# Fitting a helical minibinder to a cyanovirin-N domain

The target surface in this example was a stretch of β-strands and adjoining loops on a cyanovirin-N domain-containing protein from Penicillium. It offered a mixture of charged, polar and hydrophobic side chains to a helical minibinder of 72 residues.

Target sequence: MNGTKDLRIQETPWGETILSGQCRYNNNEWDYTYSEMSLDGCLGDEHGNFIWGGHDFTRRARPGSIRFAYEQQTREPILRAELEGDFRGDFSGRDVNLKERIANRGGHLQL

Starting binder sequence: QLSRLEREVRRALARLNDPEEREILSEAYEALRELAAILASGSGGGSASTRRAAREAWRIVLQIIHEAEANQ

Co-folded model of the target and the binder:
């Protein structure tokens, strides 16, 4: 994700997953500012799969299963979770590349 | 369940040299704890104003923590 560093996630006590990090706001390599966004505002669970344009995926994930990491080879920002499908307790491991829809726009993480 | 965030707050308080910044962080974290408890006790969440206040306190806490990490 261009112009970002130190991306991480944290879960709030009320069930939101927040993406945060440092975002470059101009072309200078040292001009970064803090930015955050709620991933539950843009990701949902459709039949146990991540769906962009959905919402509230966190309440559908197995507790403690939500992880963020940069992919080792590509350095892409990967979100992972075990998402519940159509049946109670039917969790499946899923991932989504946050770069697919999220960008740094002028120092702000946004769709 | 704020235990991870509490550890980060304690680390940031140890790193911050500005007493005003330490006070802002402490007050924001205490407010966040109270608001989070209200939201966690209500099925389906609390009022919209309570959620907005909790998110604002969260933002303040995280912003100061990240600034403290960037200083050293």
């Amino acid at each position: 994700m261009n112009g970002t560093k130190d991306l991480r996630i944290q879960e709030t006590p009320w069930g939101e997953t927040i993406l945060s990090g440092q975002c470059r706001y101009n072309n200078n390599e040292w001009d970064y500012t803090y930015s955050e966004m709620s991933l539950d505002g843009c990701l949902g669970d459709e039949h146990g799969n991540f769906i962009w344009g959905g919402h509230d995926f966190t309440r559908r994930a197995r507790p403690g299963s939500i992880r963020f990491a940069y992919e080792q080879q590509t350095r892409e920002p990967i979100l992972r979770a075990e998402l519940e499908g159509d049946f109670r307790g039917d969790f499946s491991g899923r991932d989504v590349n946050l770069k697919e829809r999220i960008a740094n726009r002028g120092g702000h993480l946004q769709l | 369940q704020l235990s991870r965030l509490e550890r980060e707050v304690r680390r940031a308080l140890a790193r911050l040299n500005d007493p005003e910044e330490r006070e802002i962080l402490s007050e924001a974290y205490e407010a966040l704890r109270e608001l989070a408890a209200i939201l966690a006790s209500g099925s389906g969440g609390g009022s919209a104003s309570t959620r907005r206040a909790a998110r604002e306190a969260w933002r303040i806490v995280l912003q100061i923590i990240h600034e403290a990490e960037a200083n050293q």

All structures and binding effects described here were computed, not measured. Each mutant was built from the best design so far, called the reference, and compared with it. Every mutation was in the binder.

## The binder's third helix

R59N replaced Arg59, in helix 3, with a shorter, uncharged amide. The starting design could not be placed reliably on the target, so none of its residues had known partners. Predicted binding was essentially unchanged. The mutant's placement was equally uncertain, and the starting design remained the reference.

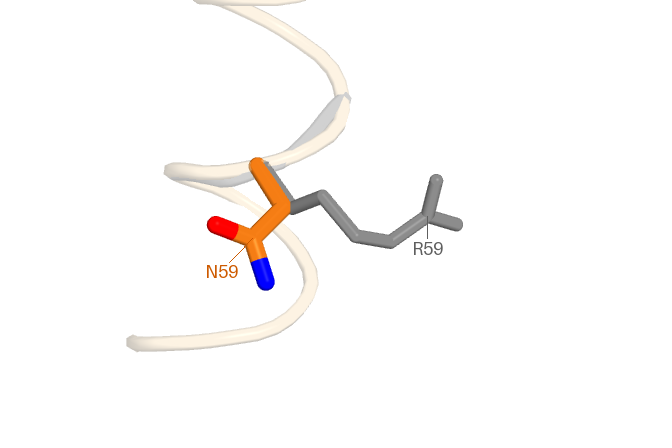
R59N, with the old binder laid onto the new pose, the old side chain gray and the new one orange; target residues are blue in close-ups, but none is near enough to appear here. Throughout, dashed lines are the polar contacts of just the one model drawn; the text goes by what most predictions agree on, which may be fewer bonds.

W58H exchanged the neighboring Trp58, whose contacts were likewise unknown, for a smaller and more polar ring. This made little difference to predicted binding, and tryptophan was retained. With neither design settled on the target, the comparison said little about what the position might do in a formed interface.

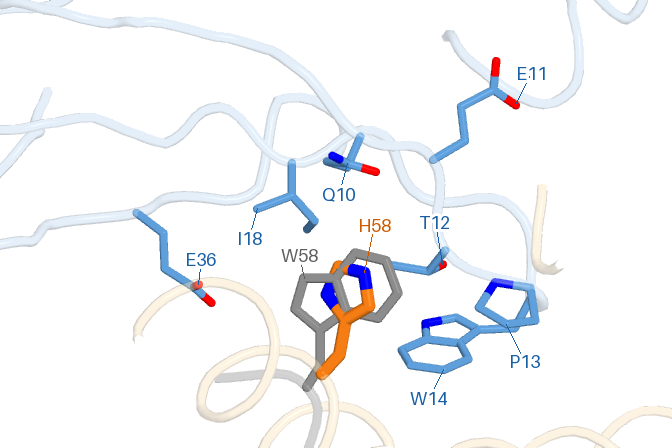
W58H, shown with target residues including Gln10, Pro13, Trp14 and Ile18.

H66V put a short, branched side chain near the end of helix 3, where His66 had no assignable partner. Predicted binding was weaker, and the mutation was dropped. No dependable complex emerged to explain the loss, although valine lacks a ring and is generally a poor helix former.

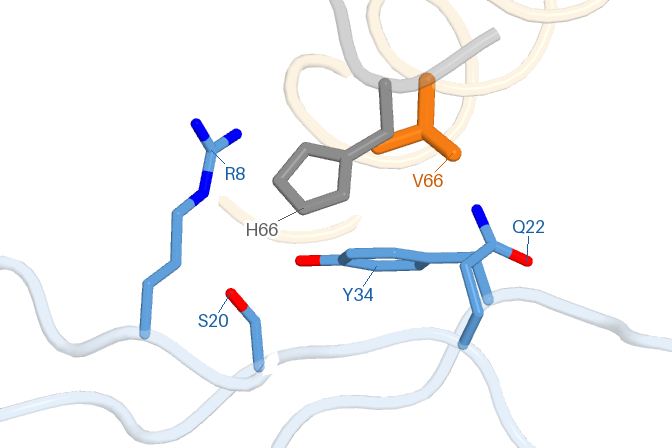
H66V, shown with target Arg8, Ser20, Gln22 and Tyr34.

R59F returned to Arg59, still without defined contacts, and substituted a hydrophobic ring. The mutant was predicted to bind about as well as the reference and was not kept. Its position on the target stayed unresolved, so neither an amide nor a ring at this site had been enough to define an interface.

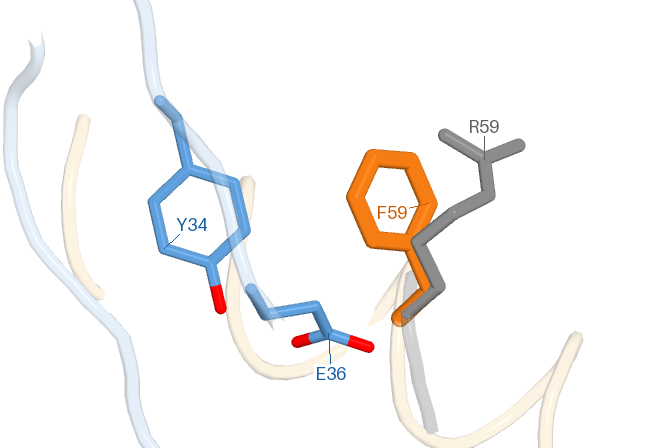
R59F, shown with target Tyr34 and Glu36.

## The binder's second helix and the target loop

L32W enlarged Leu32 in helix 2, another residue with no established partners. The change weakened predicted binding, so leucine stayed. The bulky indole may have crowded its surroundings, but the modelled complex was too uncertain to show a cause.

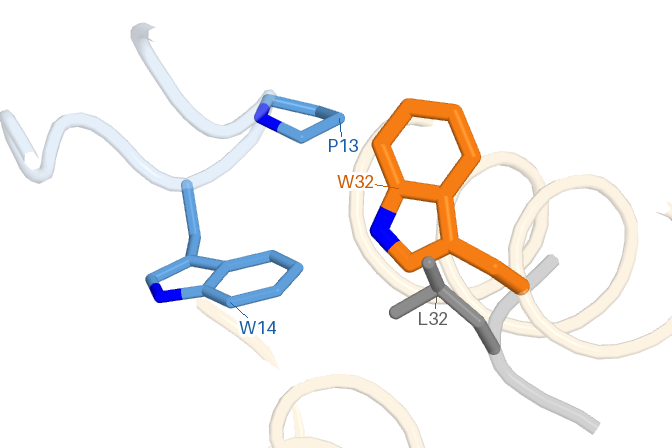
L32W, shown with target Pro13 and Trp14.

A40L lengthened the side chain of Ala40, farther along helix 2 and also without known contacts. Predicted binding was stronger, and this mutant became the reference. The binder now took up a well-defined position, with Leu40 resting against Pro13 in a target loop. Proline's ring presents a nonpolar surface, which leucine could probably reach more easily than the methyl group of alanine could.

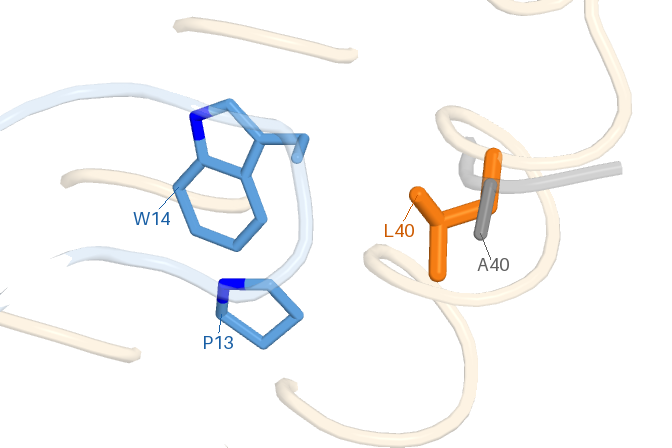
A40L, shown with target Pro13 and Trp14.

## The binder's amino terminus

Q1H altered the first residue, Gln1, which only grazed target Glu11. Predicted binding stayed about level, and glutamine was kept. His1 lay against target Pro13, but chain ends are often mobile, which may be why the new contact brought no clear benefit.

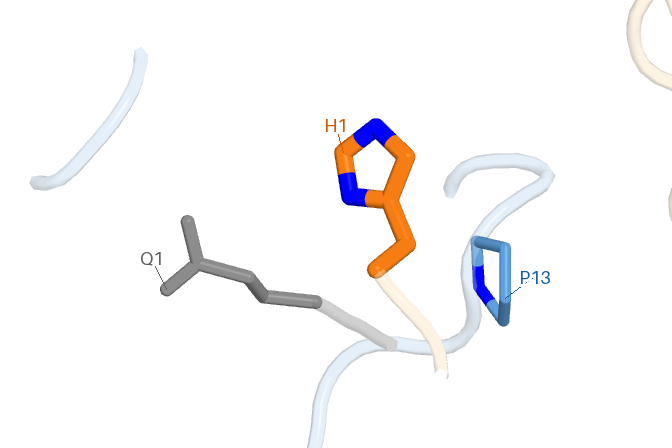
Q1H, shown with target Pro13.

L2F placed an aromatic ring at the start of helix 1, where Leu2 contacted target Pro13. There was no appreciable change in predicted binding, and the reference stood. Phe2 met the same proline, while binder His66 lost its contact with target Arg8. Either hydrophobic side chain appeared adequate at position 2.

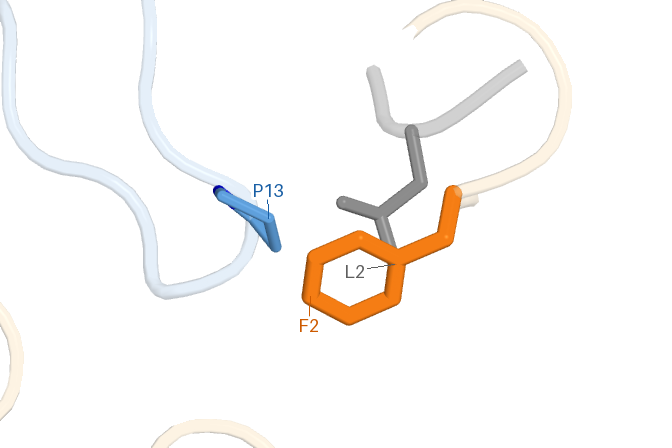
L2F, shown with target Pro13.

## Around the target's Pro13 and Trp14

A54M introduced a long side chain in helix 3, where Ala54 sat against target Trp14. Predicted binding became much weaker, and the mutant was discarded. The binder no longer had a reliable placement. An alanine already in contact with a large ring may have little free space around it, so methionine probably obstructed the close approach of helix and loop.

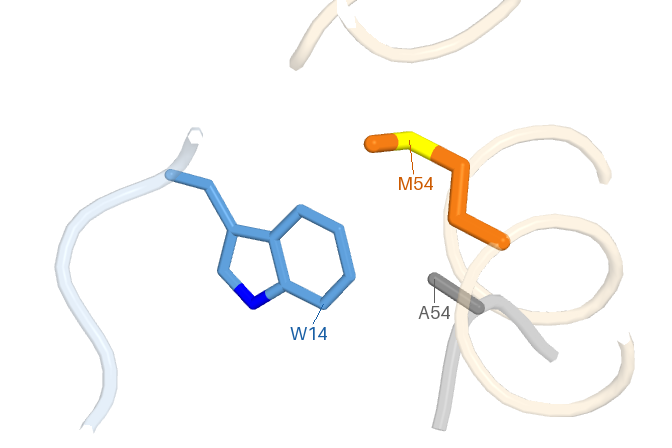
A54M, shown with target Trp14.

R55K preserved the positive charge of Arg55, which also leaned on target Trp14. The mutant's predicted binding was weaker, so arginine remained. The arrangement of the complex became uncertain, leaving no new contacts to interpret. Charge alone seemed insufficient: arginine's flat guanidinium group offers a broader surface and more hydrogen-bond donors than lysine's amine.

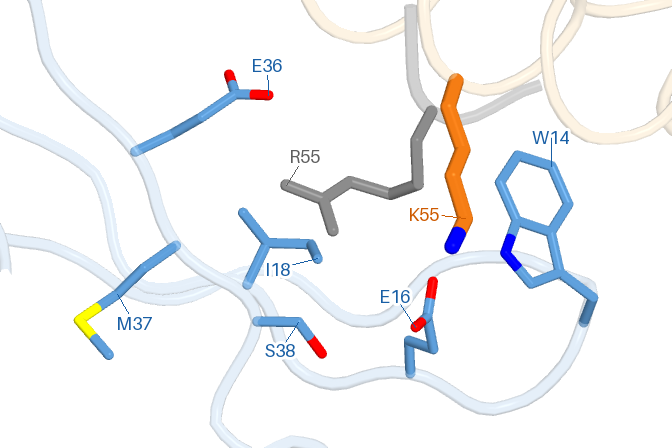
R55K, shown with target residues including Trp14, Glu16, Ile18 and Glu36.

R55I replaced the same arginine beside target Trp14 with a branched hydrocarbon. Binding was predicted to be far weaker, and this mutant too was set aside without a trustworthy placement. The larger loss than with lysine suggested that a long, positively charged side chain supplied something that hydrophobic bulk could not.

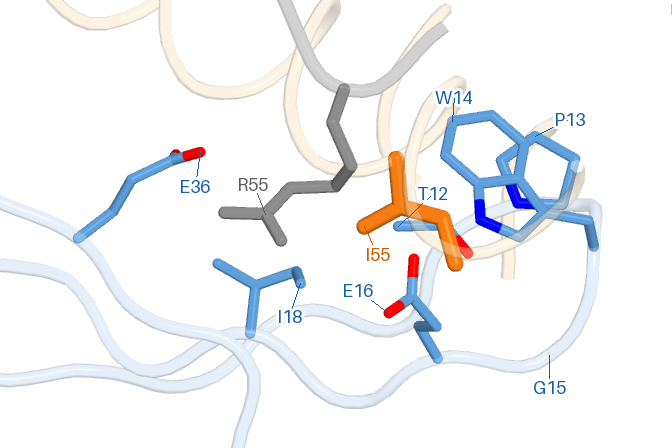
R55I, with the mutant laid onto the earlier design's pose, near target residues including Trp14, Glu16, Ile18 and Glu36.

L40W enlarged Leu40, which was in contact with target Pro13. Predicted binding was about the same, and leucine was carried forward. The binder shifted, bringing Trp40 against target Trp14. Binder Arg59 traded its packing against target Glu36 for a salt bridge to it, while binder Ala36 and Trp58 parted from target Pro13 and Ile18, respectively. The gains and losses may have roughly cancelled.

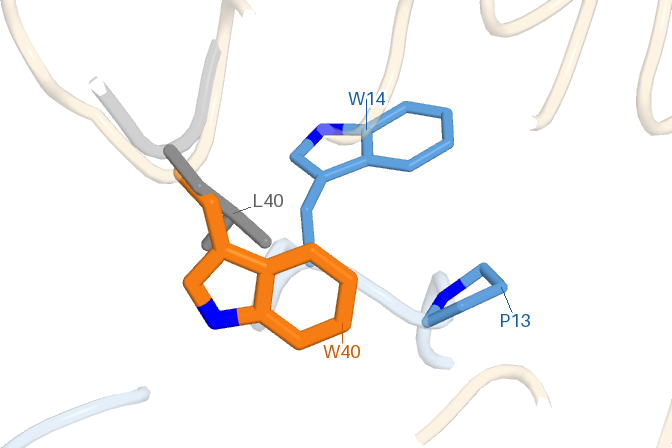
L40W, with the old binder laid onto the new pose, beside target Pro13 and Trp14.

## The face of the target's strands

H66F substituted phenylalanine for His66, which lay against target Arg8 and Tyr34. Predicted binding was much stronger, making A40L+H66F the reference. Phe66 kept those partners and also reached target Asp6, Ser20, Gly21 and Gln22, although binder Trp58 lost contact with target Ile18.

Glycine has no side chain and serine only a small one, so this part of the sheet plausibly offered a shallow seat for a flat ring. Phenylalanine probably covered it better than histidine, with no polar ring atoms to strip of water. That reading also fitted the earlier result with the smaller valine, although H66V had been tested in a different background.

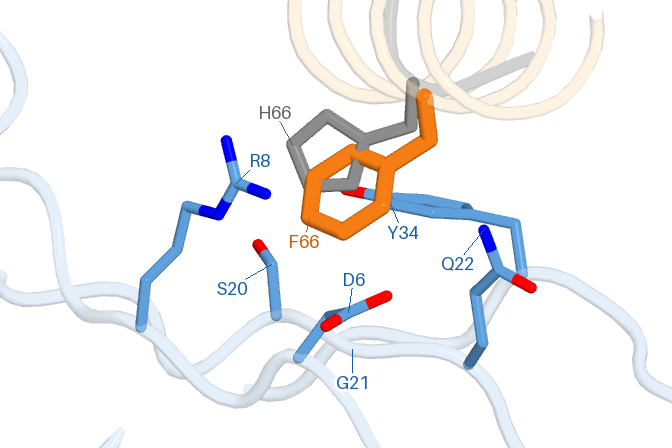
H66F, shown with target Asp6, Arg8, Ser20, Gly21, Gln22 and Tyr34.

E8Q removed the charge from Glu8 in helix 1, which only brushed target Gln10. The mutation strengthened predicted binding, and E8Q+A40L+H66F became the reference. Gln8 formed a hydrogen bond to that glutamine, perhaps because an amide can both donate and accept such bonds and is easier to desolvate than a carboxylate. Binder Gln1 also settled against target Glu11 and Pro13, and binder Arg4 against target Gln10, while binder Leu40 eased away from the proline. The benefit may therefore have extended beyond the new bond.

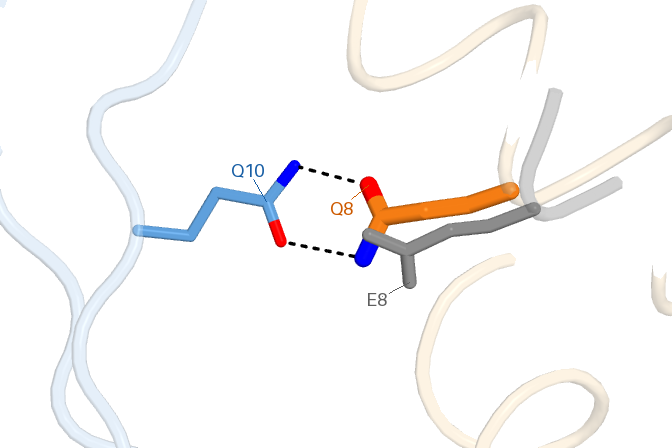
E8Q, shown with target Gln10.

## Where the target loop meets the strands

R55M put a long but neutral side chain in place of Arg55, which in this reference lay across target Trp14 and Ile18 and formed salt bridges with target Glu16 and Glu36. Much weaker predicted binding followed, and arginine was retained. Of those partners, Met55 kept only Trp14. Contacts also disappeared between binder Gln1, Arg4 and Phe66 and target Pro13, Gln10 and Ser20, respectively. Together with the lysine and isoleucine mutants, this suggested that the site favored arginine's combination of reach, charge and flat shape.

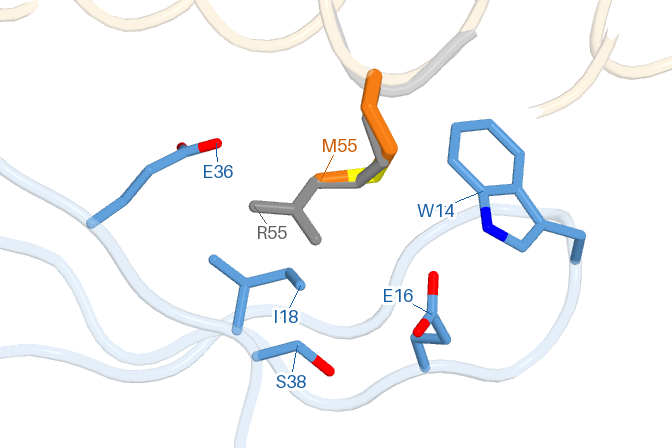
R55M, shown with target Trp14, Glu16, Ile18, Glu36 and Ser38.

L40M exchanged Leu40, by now only skimming target Pro13 and Trp14, for a more flexible hydrophobic residue. Predicted binding hardly moved, and the reference was unchanged. Met40 did restore packing against the proline. Since methionine and tryptophan had each matched leucine, the position seemed to favor a hydrophobic group larger than alanine without demanding a particular shape.

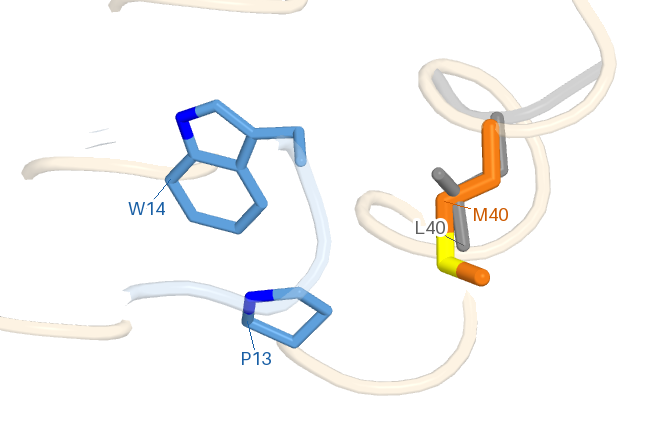
L40M, shown with target Pro13 and Trp14.

W58Q removed the indole of Trp58, which spanned target Gln10, Thr12, Pro13 and Ile18. Predicted binding was far weaker, and the mutation was rejected. The binder could no longer be positioned with confidence, probably because a slim polar side chain could not cover the same surface. Histidine had been tolerated here earlier, but in a design with no well-defined interface to lose.

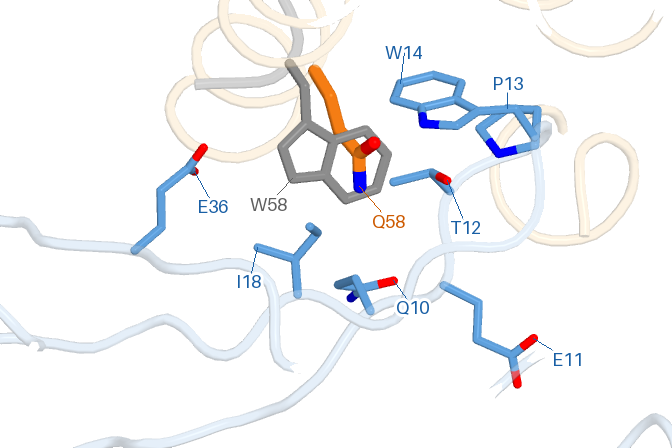
W58Q, shown with target residues including Gln10, Thr12, Pro13 and Ile18.

## The interface as a whole

The best design was E8Q+A40L+H66F. Its predicted binding was much stronger than that of the starting design, and its interface was modelled with confidence.

Final binder sequence: QLSRLERQVRRALARLNDPEEREILSEAYEALRELAAILLSGSGGGSASTRRAAREAWRIVLQIIFEAEANQ

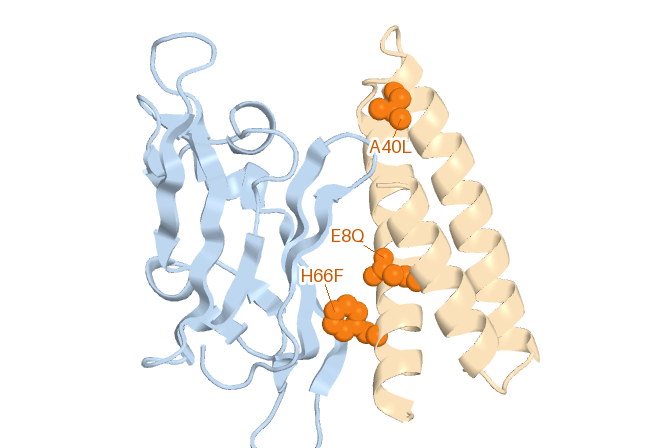
The final complex, with the target pale blue, the binder pale orange and the side chains changed by E8Q+A40L+H66F as orange spheres.

The predictions favored a binder whose third helix connected the target's Pro13–Trp14 loop with the face of its strands. On that helix they favored a small residue at position 54 beside target Trp14, arginine at 55 to pair with target Glu16 and Glu36, and tryptophan at 58 over target Pro13 and Ile18. At 66 they preferred a nonpolar aromatic ring on the patch around target Gly21 and Tyr34. Binder Arg51 and Glu69 added salt bridges to target Glu16 and Arg8, respectively, but their contributions were not tested.

On the other helices, the predictions favored a neutral amide at position 8 facing target Gln10 and a sizeable hydrophobic residue at 40, even though Leu40 ended with only marginal contact. The substitutions tried at positions 1, 2 and 59 made little difference. The changes to avoid, as computed, were added bulk at 54, replacement of Arg55 even by lysine, and glutamine at 58, along with tryptophan at 32 and valine at 66, both tested only in the starting design.